Side-chain changes in a minibinder against a TetR family transcriptional regulator

The target was a TetR family transcriptional regulator: MSPRQRLTPDARRAQLLSVGARLFAAHPYDDVPMEQVAAEAGVSRALLYRHFPSKHALFAAVYRQAADRLLAQTRLDPADSLAEQLVQGMDVHLDYFVANRNAVLAANRVLAGDPVIQTIMTDELDALRARLLAVLPLADEGARAAVSGVLKSWLVFVRVLCVDWLTQETCTREQVRDVCVGAVLGALRPLLDQDPAPGHGSARDRPHGAPDPAPPLPPDRVRQANI

The starting minibinder, and first parent, was: SELDKLAAQLKAALRKYYAAQGDSEEDKKKRKKYRKKLYKIAMKIIKEYDRQTGGDSGSSNVDLDNLTAKELIIAMNRADFRLYFYKQANN

Every structure and every effect on binding described here was computed by a predictive model, and none was measured.

The first design, p.Leu67Val + p.Glu71Phe, was predicted to be far inferior to the parent at binding the target. Binder Leu67, in a loop, had made no steady contact, while Glu71 in helix 3 had rested against target Gly201. The variant could not be placed confidently, so its contacts offered no explanation.

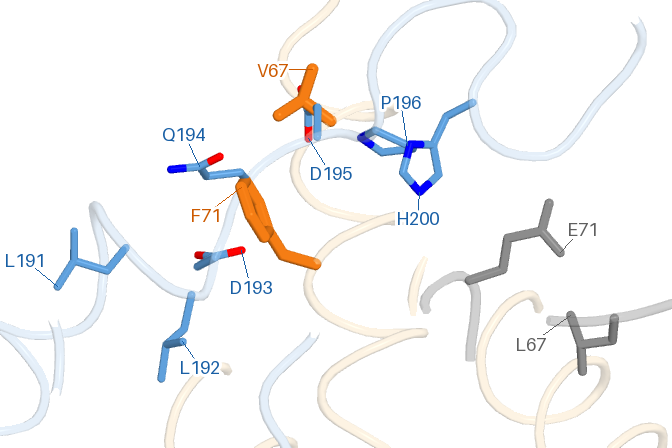
The changes p.Leu67Val + p.Glu71Phe are laid onto the parent's pose near target Leu191 to Pro196 and His200, with old side chains gray, new ones orange and target residues blue. In every panel, a dashed line is a polar contact in that particular model; the description keeps to bonds found in a majority of the models.

Relative to the parent, p.Tyr17Phe + p.Lys87Phe made the modelled interaction weaker. Binder Tyr17 in helix 1 had lain against target Pro215 and Pro216, and Lys87 in helix 3 had formed a salt bridge with target Glu84. Neither phenylalanine kept a steady contact, so the lost hydroxyl, the lost charge or both may have mattered.

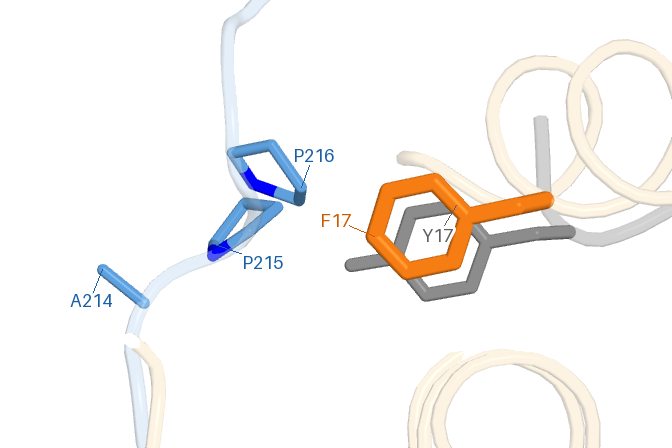
The change p.Tyr17Phe is shown beside target Ala214, Pro215 and Pro216.

Owing to p.Leu67Gly + p.Asp80Leu, the predicted complex weakened greatly. Binder Asp80 in helix 3 had touched target Ser81, whereas binder Leu67 had no regular partner. No reliable binding geometry emerged. Leucine may have suited the polar site poorly, or glycine may have loosened the loop.

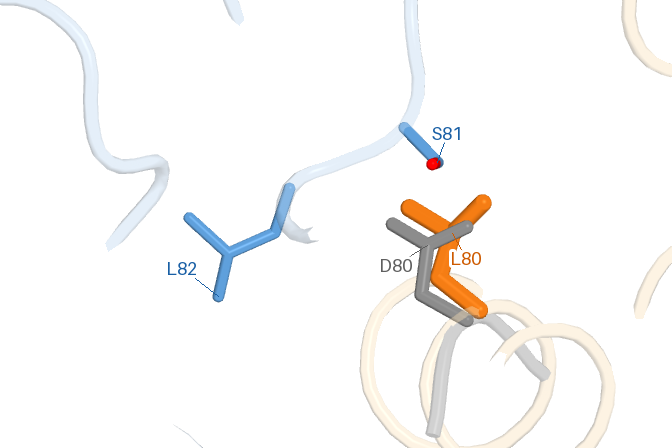
The change p.Asp80Leu is overlaid on the parent's pose beside target Ser81 and Leu82.

Introducing p.Gln21Tyr + p.Glu71Leu sharply lowered predicted binding. The binder's loop residue Gln21 had met target Pro219, and its Glu71 had met target Gly201. Both replacements were more hydrophobic, but with the variant's placement uncertain, the cause remained unclear.

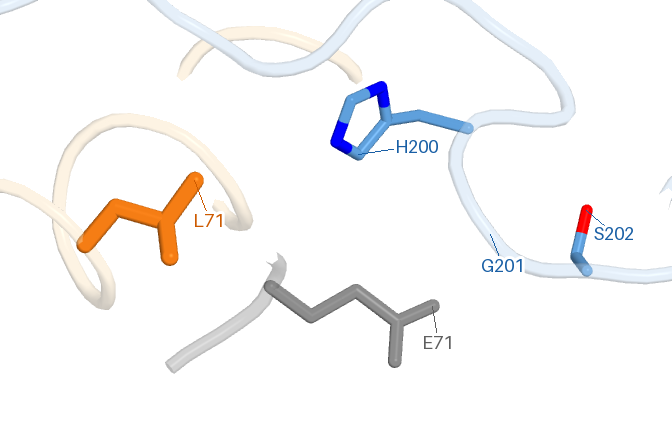
The change p.Glu71Leu is overlaid on the parent's pose near target His200, Gly201 and Ser202.

With p.Lys70Val + p.Phe85Glu, the computed verdict for binding was severe impairment. In binder helix 3, Lys70 had paired with target Asp140 and touched His200, while Phe85 had leaned on target Arg189. The model found no convincing arrangement. Valine could not keep the salt bridge, and glutamate, although opposite in charge to arginine, lacked the ring's broad packing surface.

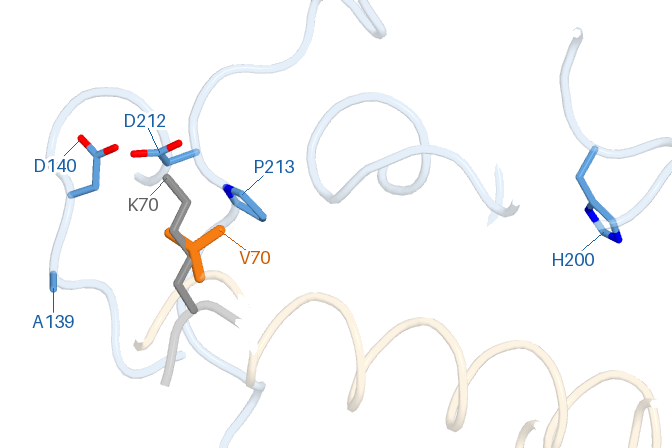
The change p.Lys70Val is shown with target Ala139, Asp140 and His200.

In terms of binding, p.Tyr18Thr + p.Phe81Lys was expected to leave the binder far inferior to the parent. Binder Tyr18 in helix 1 had contacted target Pro78 and Leu217, hydrogen bonding to the latter's backbone. Binder Phe81 in helix 3 had sat among target Leu185, Leu188, Arg189, Leu192 and Asp193. The variant had no dependable placement, plausibly because threonine was too short or lysine brought a charge among the leucines.

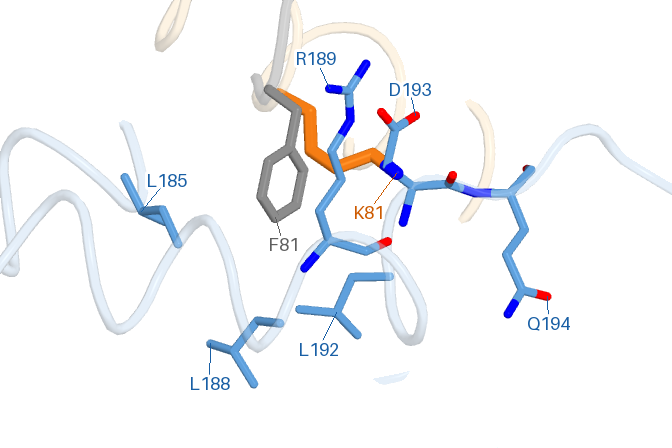
The change p.Phe81Lys is laid onto the parent's pose among target Leu185, Leu188, Arg189 and Leu192.

Compared with the parent, p.Leu72Met + p.Arg78His made the predicted interaction much weaker. In binder helix 3, Leu72 had touched target Pro216, and Arg78 had run along target Gln194 to Pro196, forming a salt bridge with Asp195. New contacts could not be assigned, but the shorter, mostly neutral histidine would probably struggle to maintain that bridge.

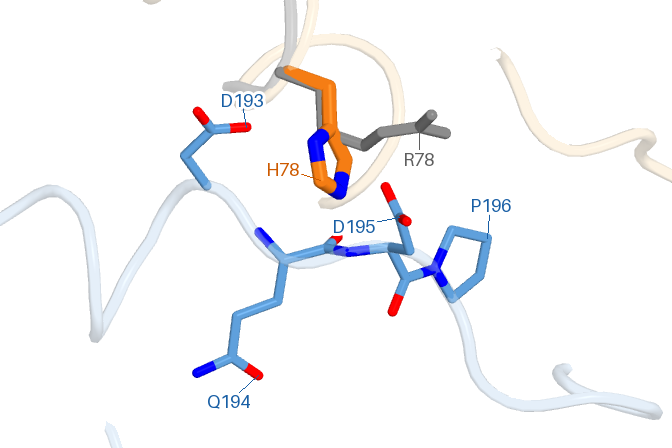
The change p.Arg78His is overlaid on the parent's pose beside target Asp193 to Pro196.

Owing to p.Ile73Ala + p.Met76Gln, the modelled complex strengthened. In binder helix 3, Ala73 kept the isoleucine's contacts with target Pro137, Leu138 and Ala139 but gave up Pro216. Binder Met76 had only grazed target Pro216, whereas Gln76 settled against Pro137. Elsewhere, binder Lys11 gained target Ala79, and binder Tyr18 lost its packing against target Leu217. A smaller residue at 73 may have let the helix fit this target loop better, though neither change was tested alone. This design became the parent.

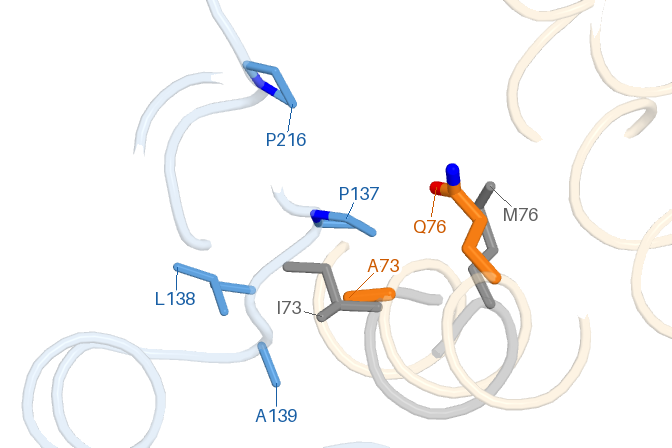
The changes p.Ile73Ala + p.Met76Gln are shown with target Pro137, Leu138, Ala139 and Pro216.

Introducing p.Leu14Phe + p.Phe81Met into the new parent greatly lowered computed binding. Binder residue 14 in helix 1 still touched target Ala79. Binder Met81 retained target Leu185, Arg189 and Leu192 but lost Leu82, Leu188 and Asp193, suggesting that it filled the site less fully than the ring. The binder also shifted, breaking its Lys11 salt bridge with target Asp80 and bringing its Arg82 near the like-charged target Arg189. New contacts, including a bridge from binder Arg78 to target Asp193, did not compensate.

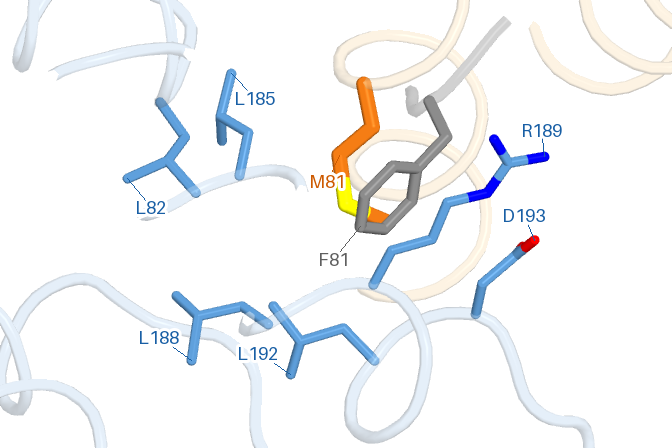
The change p.Phe81Met is shown among target Leu82, Leu185, Leu188 and Leu192.

For p.Ser57Thr + p.Asp80Lys, the predicted verdict was impaired binding. Binder loop position 57 made no steady contact in either form. In this parent, binder Asp80 had nestled against target Ser81 and Leu82 and hydrogen bonded to the Leu82 backbone. Lysine, whose side chain cannot accept a hydrogen bond, only brushed target Pro78, Val135 and Pro137, which offered a plausible reason.

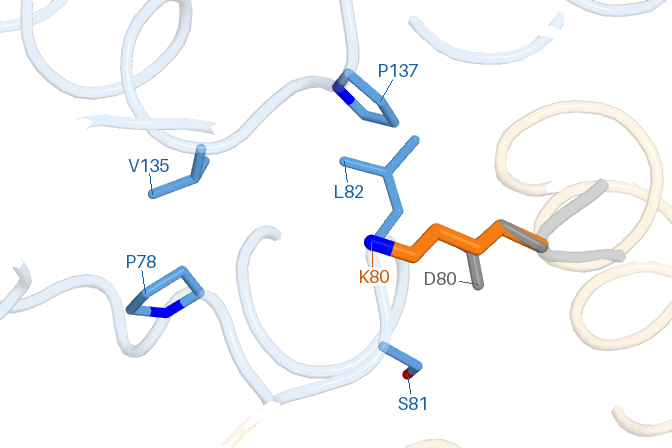
The change p.Asp80Lys is shown with target Pro78, Ser81, Leu82, Val135 and Pro137.

The design p.Glu71Gln + p.Arg78Gln was modelled as a far poorer binder than the parent. Binder Glu71 had no steady contact in this parent, but Arg78 still bridged to target Asp195 and touched Gln194 and Pro196. The variant could not be positioned reliably, and as with histidine, losing the positive charge at 78 was a reasonable suspect.

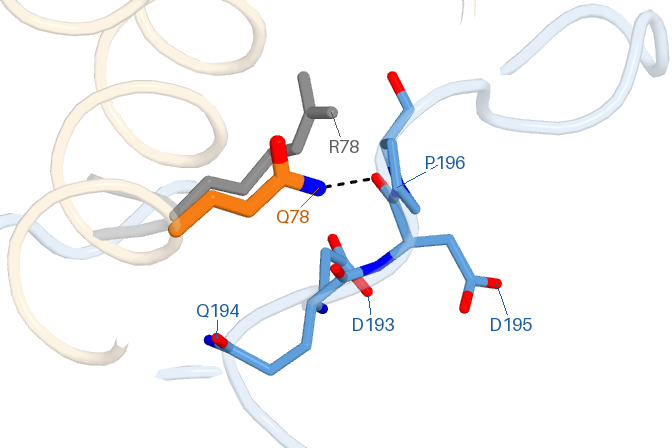
The change p.Arg78Gln is shown beside target Asp193 to Pro196.

Relative to the parent, p.Ala73Tyr + p.Phe81Tyr made the computed interaction much weaker. No trustworthy complex resulted. Tyrosine at binder position 73 may have crowded target Pro137 to Ala139, where alanine had fitted, while at 81 it added a hydroxyl that the target's leucine cluster might not accommodate.

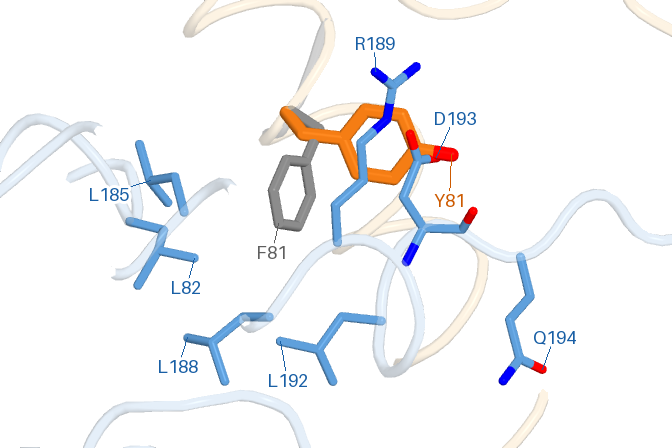
The change p.Phe81Tyr is laid onto the parent's pose among target Leu82, Leu185, Leu188 and Leu192.

With p.Arg15Gln + p.Glu71Gln, the predicted complex stayed about as strong as before. Binder Arg15 in helix 1 had paired with target Asp77 and rested on Ala79, whereas Gln15 merely skimmed Ala79. Binder Gln71 gained hydrogen bonds to the backbone of target His200 and Ser202, while binder Lys11 lost its bridge to target Glu84. Gains and losses may have cancelled, and the parent was kept. The tolerance of Gln71 here pointed to p.Arg78Gln as the likelier problem in that earlier pair.

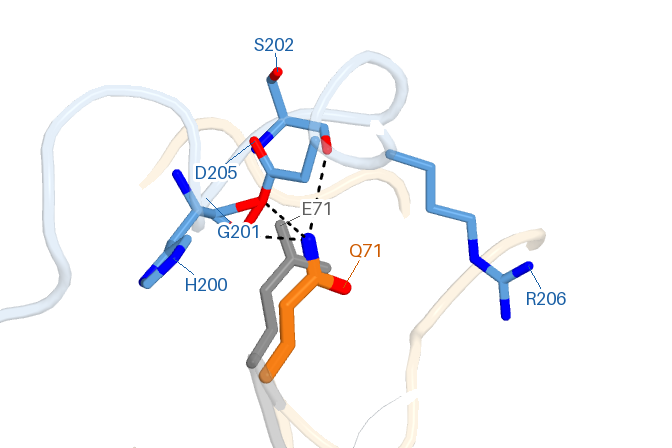
The change p.Glu71Gln is shown near target His200, Gly201 and Ser202.

Introducing p.Lys11His + p.Gln21Met lowered expected binding. Binder Lys11 in helix 1 had formed salt bridges with target Asp80 and Glu84. Histidine touched target Asp80 and Ser81 and hydrogen bonded to the Ala79 backbone, but made neither bridge. Binder residue 21 had only glancing contacts before and after, so the lost charge pairing seemed the likelier cause.

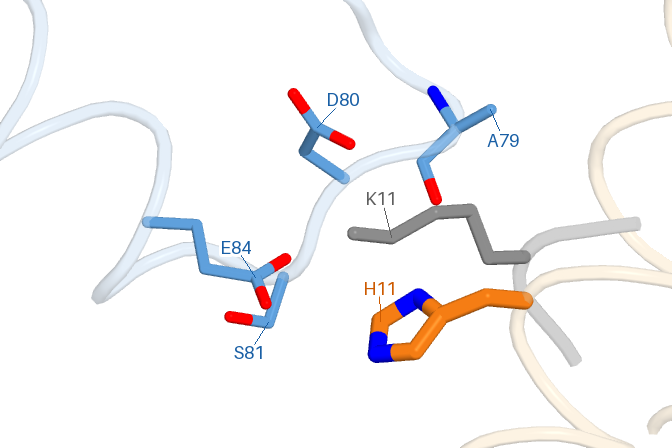
The change p.Lys11His is shown with target Ala79, Asp80, Ser81 and Glu84.

When p.Lys11Met + p.Ala73Trp was introduced, the modelled verdict was a large impairment of binding. The binder's position was left uncertain. Methionine removed the charge facing target Asp80 and Glu84, and tryptophan put great bulk where alanine had met target Pro137 to Ala139. Either could have been responsible.

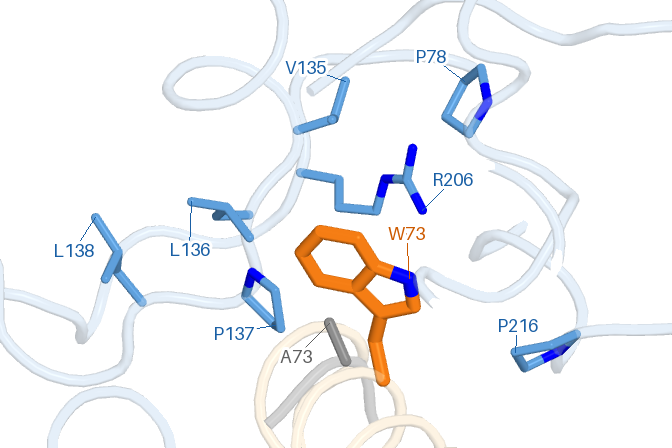
The change p.Ala73Trp is shown near target Val135 to Leu138 and Pro216.

As a binder, p.Lys11Asn + p.Arg82Asn was predicted to be far inferior to the parent. Binder Arg82 in helix 3 had paired with target Asp193, as binder Lys11 had with target Asp80 and Glu84. No credible arrangement was found, perhaps because short, neutral asparagines removed salt bridges from two helices at once.

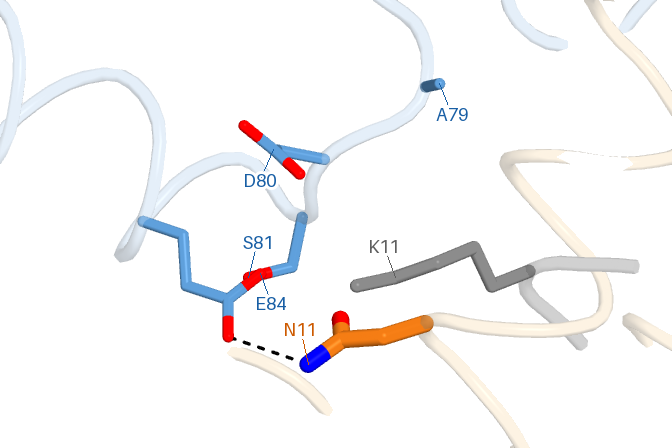
The change p.Lys11Asn is shown with target Ala79, Asp80, Ser81 and Glu84.

Against the parent, p.Lys70Tyr + p.Phe81Trp made the predicted interaction much weaker. Binder Lys70 had rested on target Ala139, and binder Phe81 had occupied the leucine cluster. The new contacts were unresolved. Tryptophan may have been too large for the site, although the change at 70 could also have contributed.

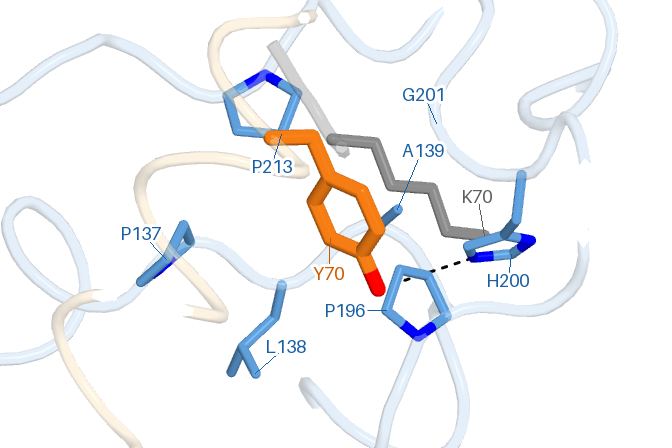
The change p.Lys70Tyr is shown near target Pro137 to Ala139 and His200.

Owing to p.Leu14Lys + p.Ile74Ser, the computed complex strengthened. Binder Lys14 kept the leucine's contact with target Ala79 and formed no salt bridge. In helix 3, Ile74 had scarcely reached target Gln194, whereas Ser74 hydrogen bonded to its backbone and lay against Pro196. The binder shifted, its Asn77 gaining target Pro137 while its Ala73 and Arg78 lost target Ala139 and Pro196, respectively. A small polar residue may have suited the target's loop backbone better, but the two changes were not separated. Both were kept.

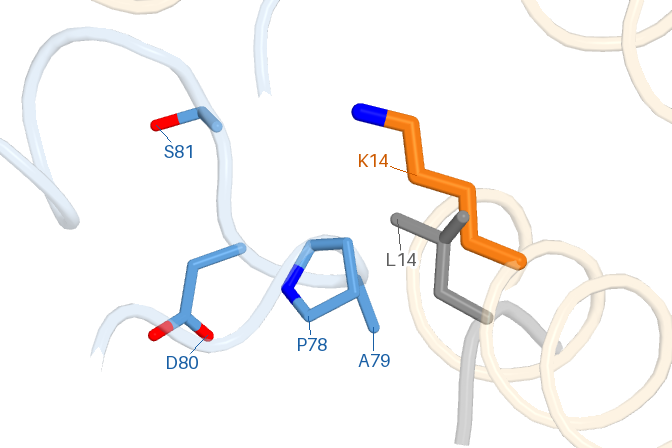
The change p.Leu14Lys is shown beside target Pro78 to Ser81.

The best design carried p.Leu14Lys + p.Ile73Ala + p.Ile74Ser + p.Met76Gln. It had a confidently modelled interface and was predicted to bind far better than the start.

Its sequence was: SELDKLAAQLKAAKRKYYAAQGDSEEDKKKRKKYRKKLYKIAMKIIKEYDRQTGGDSGSSNVDLDNLTAKELASAQNRADFRLYFYKQANN

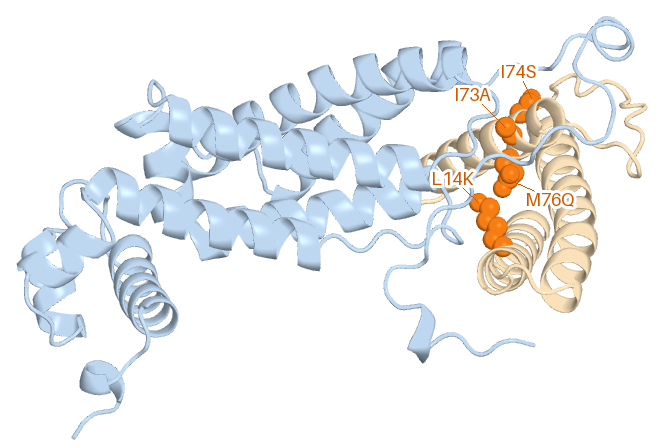
The whole final complex is shown with the target pale blue, the binder pale orange and the side chains that differ from the start as orange spheres.

Against this target, the predictions favored an interface carried by binder helix 3 and supported by helix 1. At its center was binder Phe81, set among target Leu82, Leu185, Leu188 and Leu192 and flanked by binder Tyr84 and Phe85. Around it, positive binder residues met the target's acids: Lys11 with Asp80 and Glu84, Lys70 with Asp140, Arg78 with Asp195, and Arg82 with Asp193. Binder Arg15 appeared more dispensable. Along the target's loops and backbone, the predictions preferred small or polar binder residues, namely Ala73, Ser74, Gln76, Asn77 and Asp80.

Because changes came in pairs, advice on any single position remained an inference. Within that limit, the predictions favored avoiding large aromatics at binder position 73, leucine or lysine at 80, loss of positive charge at 11 or 78, and replacement of Phe81, even by another aromatic.